# Editing a minibinder against a DUF1643 protein

The surface covered by the binder consisted mostly of target loops, with a short stretch of helix alongside, and it mixed charged side chains with hydrophobic ones. The target was a DUF1643 domain-containing protein from Alphaproteobacteria, and the binder was a 76-residue minibinder. All structures and binding outcomes here were computed, and none was measured.

Target sequence: MSAVLSPCENYRYRLERNVSMFGPVAAVIMVNPSTADAEVDDATIRRVVGFGKRLGWSKVIVGNVFAYRATDIRHLARASDPVGPDNAMHLREILEAAEVTIVAWGTLSKLPVGLREQWRIVSETAESLTVPLKCFGVTKDGHPRHPLMISYQTALEDWCGV

Starting binder: NPERLEEALELARRYLRLRAARPSPSEQDPEADELLREVYSMMGFDTEGDLDEDGFFLNEPNFSEEELRDMIREFI

Structure prediction before any mutation:
């Protein structure tokens, strides 16, 4: 298990967890990190690992639309750069490493208005790499559901954007 | 905030009690769904996009008691 944090620790660009001996390497792209780091899981990461056990993943790599660490998503407005200077590089590497890529950032309604289009960078990067995107279903606004909002029995489906 | 934390834990206990009392696991209970929605709201999640038109969760997560308490302690 590992994580890539900025030196100031305000950003988490990447988090990895081993799930099983065998199976595909999965990526899960969410909105922003909370408290989990290299050695400590949070509730979201425990949920993602649970999906990995059910779906037969060997490892999960977690990335985010915004790398800025905040439990309250509304606090992203406090950061001068909520995306993080290295996030684009890490997102590309994550998408390249994964054998299945799940997007799961939830509805955008809690994001500050000026930040609600940033998810497009993930879609554009995946498109440039010819990486198909999966999700656990969509919210009413067409965005991919967050792992804490769905049951473990939820099936993956293709996600084609809004 | 210890007061908000205790409030959320009380709502979660009521939700879990109602969920455990369901005649079958698939049966919907408006009071239980309202309690879970309120707990999510206190944790800072917007549930609107994950509910049907009657206010029931389209895909209820069915958290264990330990999972729900851990979520509440993290987000509140």

Each trial edited the working design, meaning the best one so far, and was compared with it.

## 1. Gly49→Asn/Phe75→Gln

Gly49→Asn/Phe75→Gln was predicted to render the binder less potent, and was dropped. Loop residue Gly49 had made a backbone-to-backbone hydrogen bond with target Lys140, while Phe75, in the third helix, lay against target Thr71 and Leu148. The variant could not be placed reliably on the target. Losing a hydrophobic ring may have hurt, but neither edit was isolated.

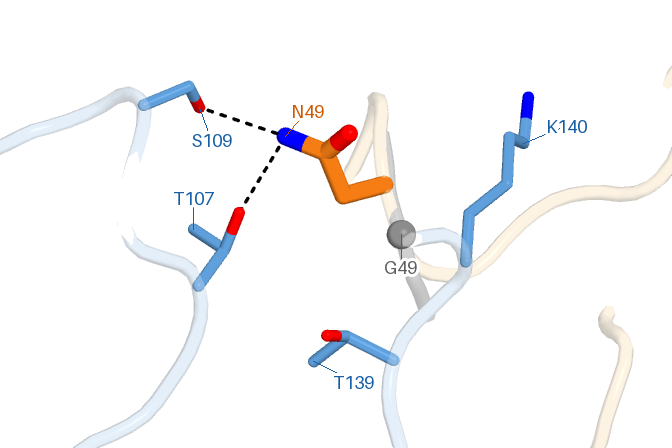
Gly49→Asn near target Thr107, Ser109, Thr139 and Lys140, with the old side chain gray, the new one orange and target residues blue. Here and below, any dashes link polar atoms that lie close in one sampled model; the description keeps to bonds found in a majority of the models.

## 2. Phe45→Leu

All told, the Phe45→Leu variant was predicted to bind more weakly, and was set aside. The loop phenylalanine had rested on target Leu148, and with leucine no dependable bound arrangement emerged. Hydrophobicity alone was apparently insufficient without the ring's size or flat shape.

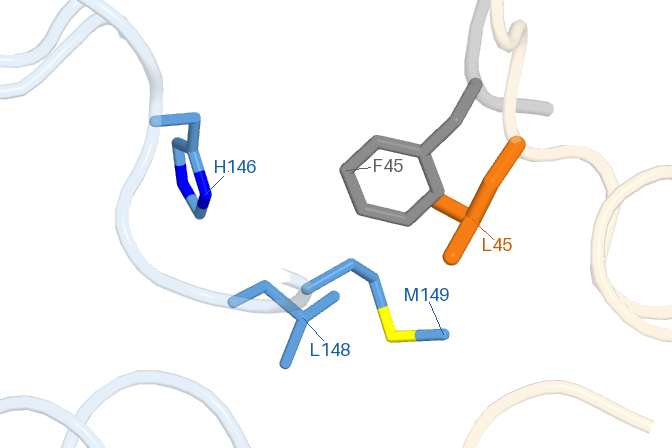
Phe45→Leu beside target His146, Leu148 and Met149.

## 3. Asn62→Asp/Glu74→Ser

The Asn62→Asp/Glu74→Ser variant was a keeper, with better predicted binding, and became the working design. Loop residue Asn62 had lacked a steady contact. Asp62 formed a salt bridge with target Arg47, touched Ser151 and Tyr152, and hydrogen-bonded to the Tyr152 backbone.

In the third helix, Glu74 had hydrogen-bonded to target Ser34 but sat close to the like-charged Asp42. Serine shed both interactions and kept a hydrogen bond to the target's Ala43 backbone. The new attraction, the relieved repulsion or both could explain the gain.

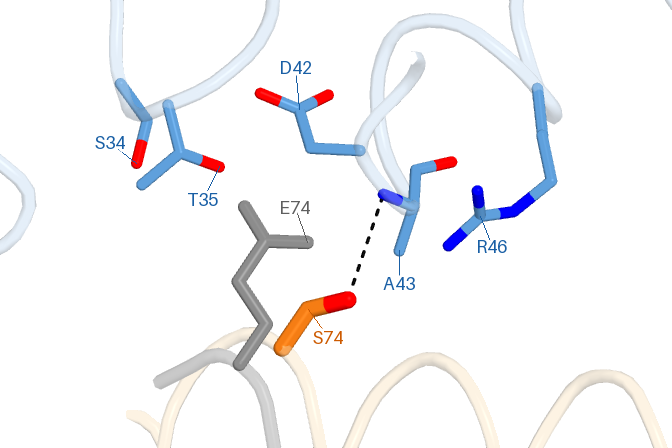
Glu74→Ser among target Ser34, Thr35, Asp42, Ala43 and Arg46.

## 4. Tyr40→Arg

Tyr40→Arg likely made a far looser binder, by the prediction, and was rejected. From the second helix, Tyr40 had hydrogen-bonded to the backbone of target Leu148 and leaned on Met149. The arginine variant had no trustworthy placement. Arginine can donate hydrogen bonds too, but a flexible, charged side chain probably suited these hydrophobic neighbours poorly.

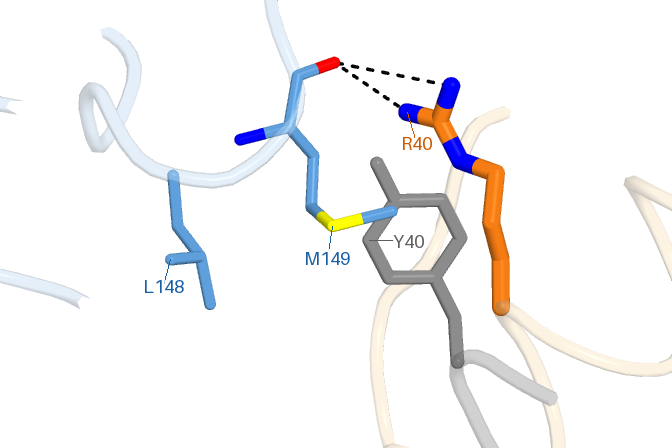
Tyr40→Arg next to target Leu148 and Met149.

## 5. Tyr40→Phe/Asn59→Pro

It seemed from the modelling that Tyr40→Phe/Asn59→Pro bound less strongly than the working design, which stayed. Phe40 still met target Met149 but, lacking a hydroxyl, lost the bond to the Leu148 backbone. Loop residue Asn59 had touched target Ile150 and hydrogen-bonded to Ser151 and Thr154, whereas proline only grazed the surface.

Binder Leu58 gained a backbone hydrogen bond to target Arg145, but Pro61 left target Ile150, and Phe63 left target Arg47 and Leu148. Both edits removed hydrogen bonds, so either could have been responsible.

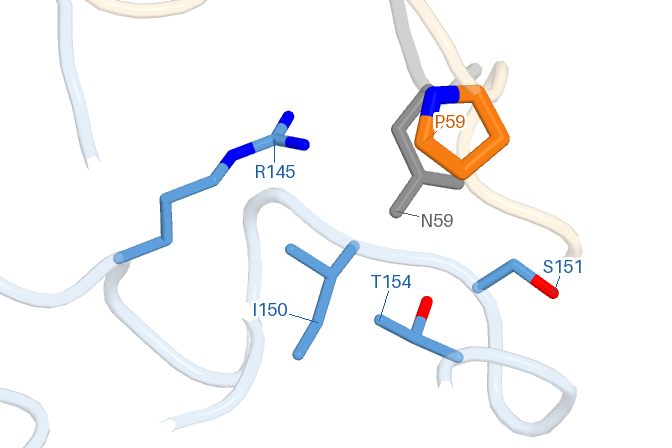
Asn59→Pro near target Arg145, Ile150, Ser151 and Thr154.

## 6. Tyr40→Arg/Thr47→Lys

Tyr40→Arg/Thr47→Lys was expected to render the binder far less potent, and was discarded. Both Tyr40 and loop residue Thr47 had contacted target Met149, and with positive charges in their places the complex could not be modelled reliably. Arg40 alone had already caused a large predicted loss, so little could be learned about Lys47.

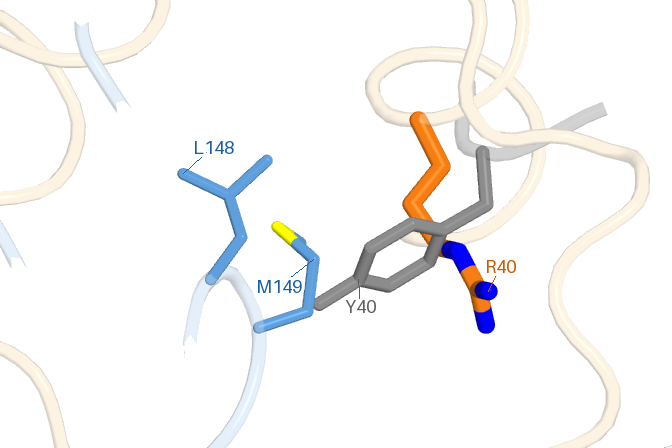
Tyr40→Arg with target Leu148 and Met149.

## 7. Gly49→Glu/Asp50→Tyr

All told, Gly49→Glu/Asp50→Tyr weakened predicted binding and was not kept. Where glycine had offered only its backbone, Glu49 touched target Thr107, Thr139 and Lys140 and hydrogen-bonded to the Lys140 and Asp141 backbones. It also brought negative charge close to Asp141.

Its loop neighbour Asp50 had formed a salt bridge with target Arg145 and touched Met149. Tyr50 lay against both, reached Thr139 and bonded to the His146 backbone, but could not pair charges. Binder Phe63 also lost target Arg47 and Leu148. The added contacts apparently could not offset these costs.

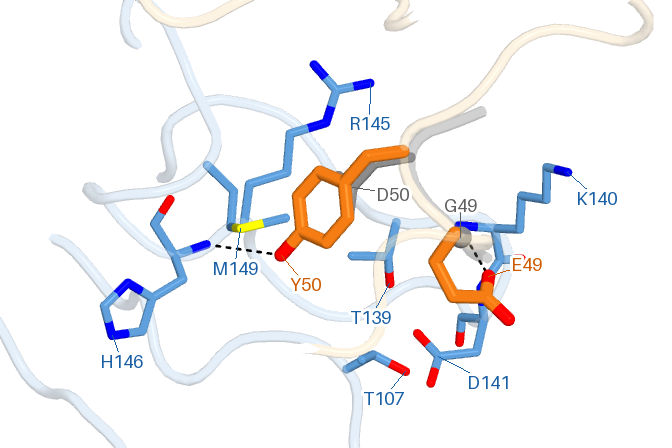
Gly49→Glu/Asp50→Tyr among target Thr107, Thr139, Lys140, Asp141, Arg145, His146 and Met149.

## 8. Phe75→Leu

The Phe75→Leu variant was one to drop, with worse predicted binding. Phenylalanine had sat against target Leu148, while leucine only brushed Leu148 and Thr71. The smaller side chain probably lacked the reach to maintain that hydrophobic contact.

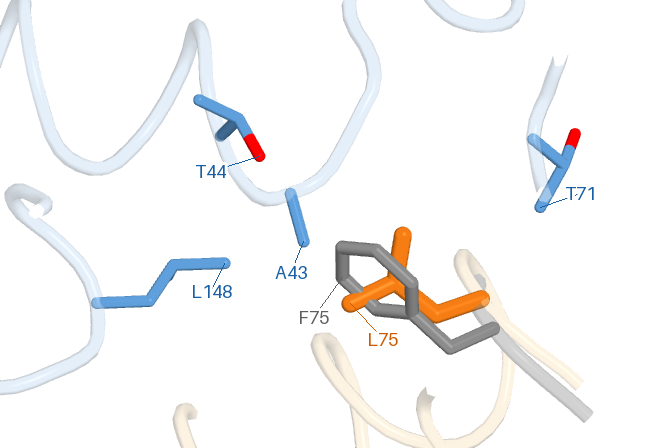
Phe75→Leu near target Ala43, Thr44, Thr71 and Leu148.

## 9. Glu67→Ile

Glu67→Ile likely made the binder far looser, as computed, and was rejected. From the third helix, Glu67 had formed a salt bridge with target Arg47 and a hydrogen bond with Tyr152. Isoleucine's side chain could supply neither, which plausibly explained why no convincing complex was found.

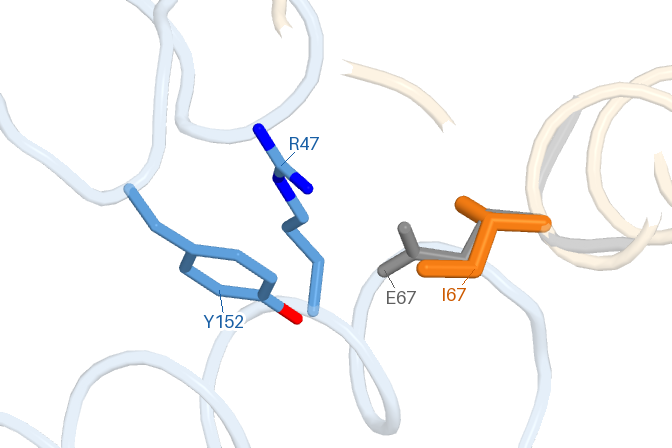
Glu67→Ile beside target Arg47 and Tyr152.

## 10. Glu60→Asn/Glu67→Lys

It seemed from the prediction that Glu60→Asn/Glu67→Lys bound far less strongly, so the working design stood. Loop residue Glu60 had only skimmed target Ser151, whereas Lys67 reversed the charge facing target Arg47. The variant's position on the target was uncertain. Given trial 9, losing Glu67 was the likelier cause.

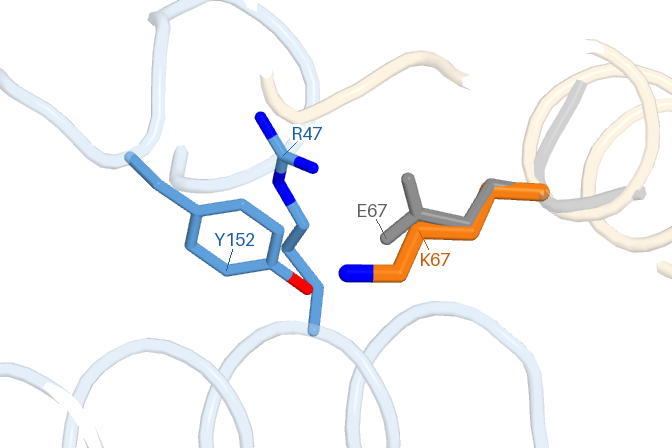
Glu67→Lys, with the variant laid onto the earlier design's pose, beside target Arg47 and Tyr152.

## 11. Tyr40→Asp

Tyr40→Asp was predicted to render the binder far less potent, and was dropped. Aspartate removed the ring beside target Met149 and the hydroxyl bonded to the Leu148 backbone, leaving no reliable placement. Both charges had now fared badly here, suggesting a need for an uncharged, aromatic side chain.

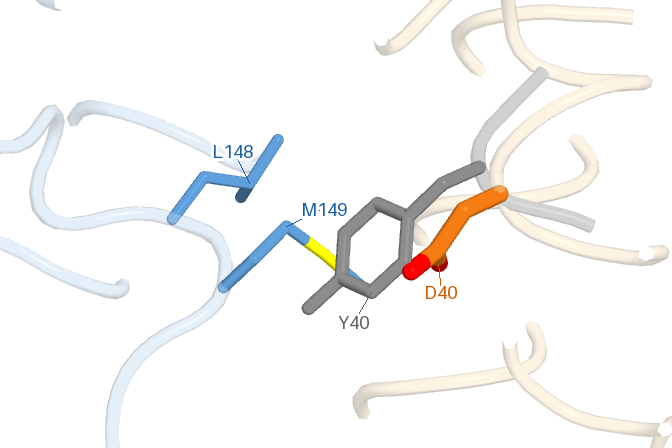
Tyr40→Asp next to target Leu148 and Met149.

## 12. Phe45→Leu/Asp46→Leu

All told, the Phe45→Leu/Asp46→Leu variant was computed to bind more weakly, and was set aside. Phe45 had by now lain against target His146, Leu148 and Met149, but Leu45 made only a backbone hydrogen bond to Lys110. Loop residue Asp46 had hydrogen-bonded to target Ser109 and touched Thr107 and Lys110, while Leu46 merely grazed Lys110.

Binder Thr47 traded target Met149 for Thr107 and Lys110, and Pro61 lost target Ile150. The result agreed with trial 2, leaving the share due to Leu46 unknown.

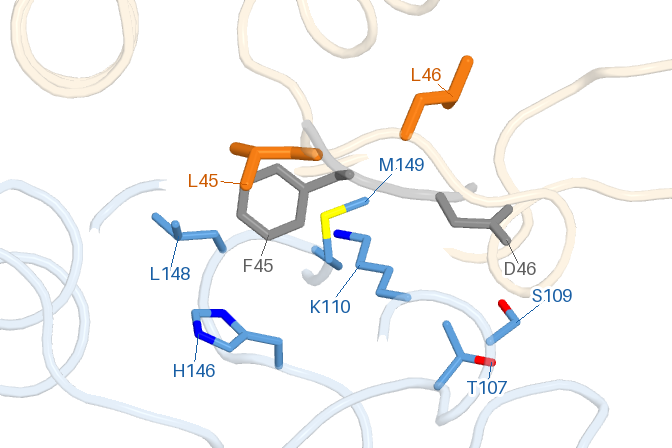
Phe45→Leu/Asp46→Leu among target Thr107, Ser109, Lys110, His146, Leu148 and Met149.

## 13. Gly49→Tyr

The Gly49→Tyr variant was a keeper, predicted to bind better, and became the working design. Tyrosine preserved glycine's backbone bond to target Lys140 while spreading across Thr107, Ser109, Thr139, Lys140 and Asp141. Its broad ring probably filled unused space without the charge that Glu49 had brought near Asp141.

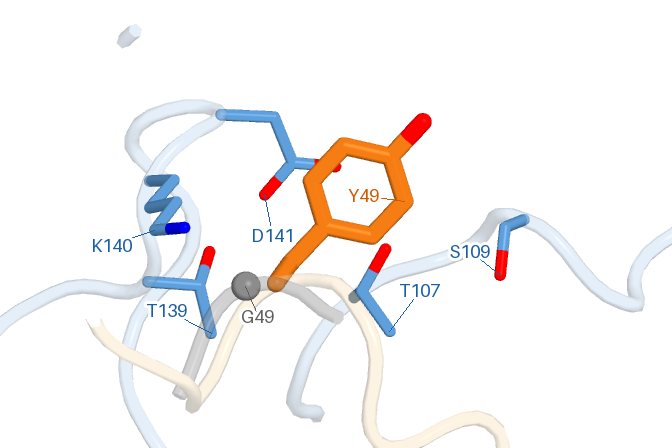
Gly49→Tyr among target Thr107, Ser109, Thr139, Lys140 and Asp141.

## 14. Phe56→Leu/Leu58→Ser

Phe56→Leu/Leu58→Ser likely made a tighter binder, by the prediction, and both loop edits were carried forward. Position 56 had no steady target contact before or after. Leu58 had only brushed target Arg145, whereas Ser58 hydrogen-bonded to it. A hydroxyl plausibly suited arginine better, though an indirect effect of Leu56 could not be excluded.

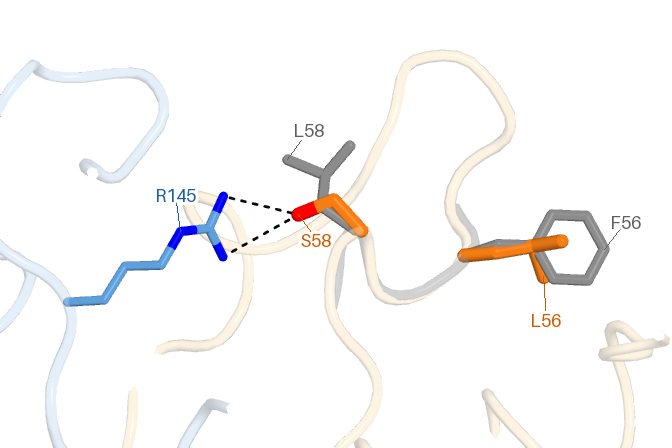
Phe56→Leu/Leu58→Ser with target Arg145.

## 15. Met71→Ala

It seemed from the modelling that Met71→Ala bound more strongly, and it joined the working design. Met71, in the third helix, had pressed against target Ala43 and Leu148, while alanine only just reached Ala43. Elsewhere, binder Tyr40 gained packing against target Leu148, and Phe45 against target Met149. Removing bulk may have let those rings settle closer.

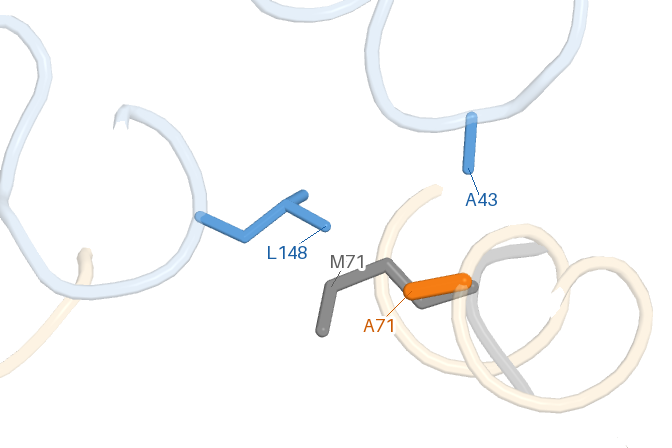
Met71→Ala near target Ala43 and Leu148.

## 16. Glu48→Arg/Glu67→Val

Glu48→Arg/Glu67→Val was expected to render the binder far less potent, and was discarded. Loop residue Glu48 had bonded to target Lys140 through its backbone, and Glu67 had engaged target Arg47 and Tyr152. No dependable complex emerged. Losing Glu67 was probably enough, although a positive charge near Lys140 may have contributed.

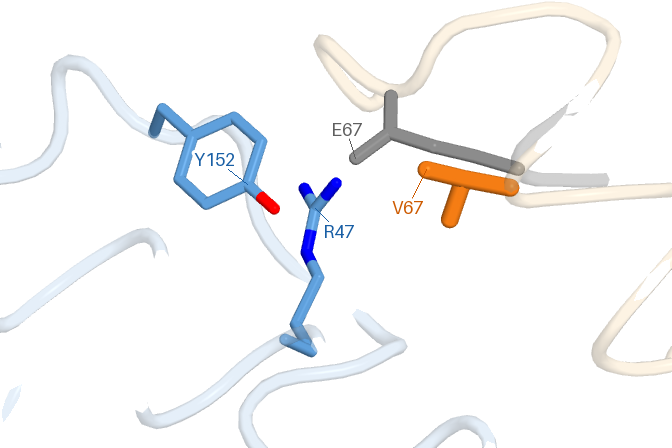
Glu67→Val, with the variant laid onto the earlier design's pose, beside target Arg47 and Tyr152.

## 17. Gly44→Asp/Tyr49→Ile

All told, Gly44→Asp/Tyr49→Ile was predicted to bind far more weakly, and was rejected. In the loop, Asp44 kept glycine's backbone bond to target Lys110 and gained a salt bridge with target Arg74, but approached the like-charged Asp72. Ile49 held none of tyrosine's contacts.

Binder Glu48 gained a bond to the target's Thr107 backbone, and Ala71 reached target Leu148. However, Tyr40 lost its hold on Leu148, and Asp46 its bond to target Ser109. The interface apparently shifted, and either edit could have driven that.

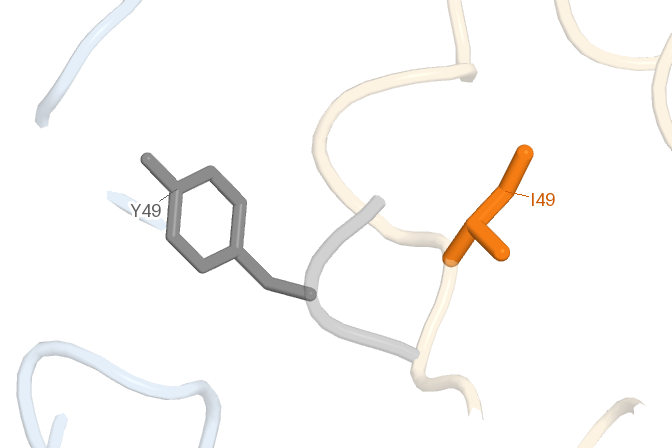
Tyr49→Ile, with the old binder laid onto the new pose and no target residue close enough to be drawn.

## The final design

The best design came from trial 15 and carried Gly49→Tyr/Phe56→Leu/Leu58→Ser/Asn62→Asp/Met71→Ala/Glu74→Ser. Its interface was modelled with confidence, and its predicted binding was far better than the starting binder's.

Final binder: NPERLEEALELARRYLRLRAARPSPSEQDPEADELLREVYSMMGFDTEYDLDEDGLFSNEPDFSEEELRDAIRSFI

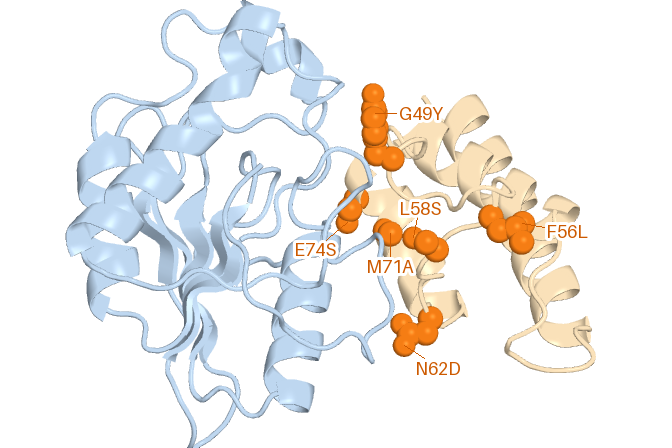
The whole final complex, with the target pale blue, the binder pale orange and side chains that differ from the start as orange spheres.

## What this target wants

The predictions favored aromatic side chains around target Leu148 and Met149: tyrosine at binder position 40, and phenylalanine at 45 and 75. A small residue at 71 apparently gave the rings room, and tyrosine at 49 covered the patch around target Thr139 and Lys140.

They also favored acids facing the target's arginines, most clearly binder Glu67 at Arg47. With less certainty, because those edits came in pairs, they favored binder Asp62 at Arg47, Asp50 and Ser58 at Arg145, Asp46 at Ser109, Asn59 near Ser151 and Thr154, and a neutral Ser74 near Asp42.

The changes to avoid, on these predictions, were charge at binder position 40, leucine at 45 or 75, loss of the acid at 67 and, more tentatively, acids placed beside the target's aspartates.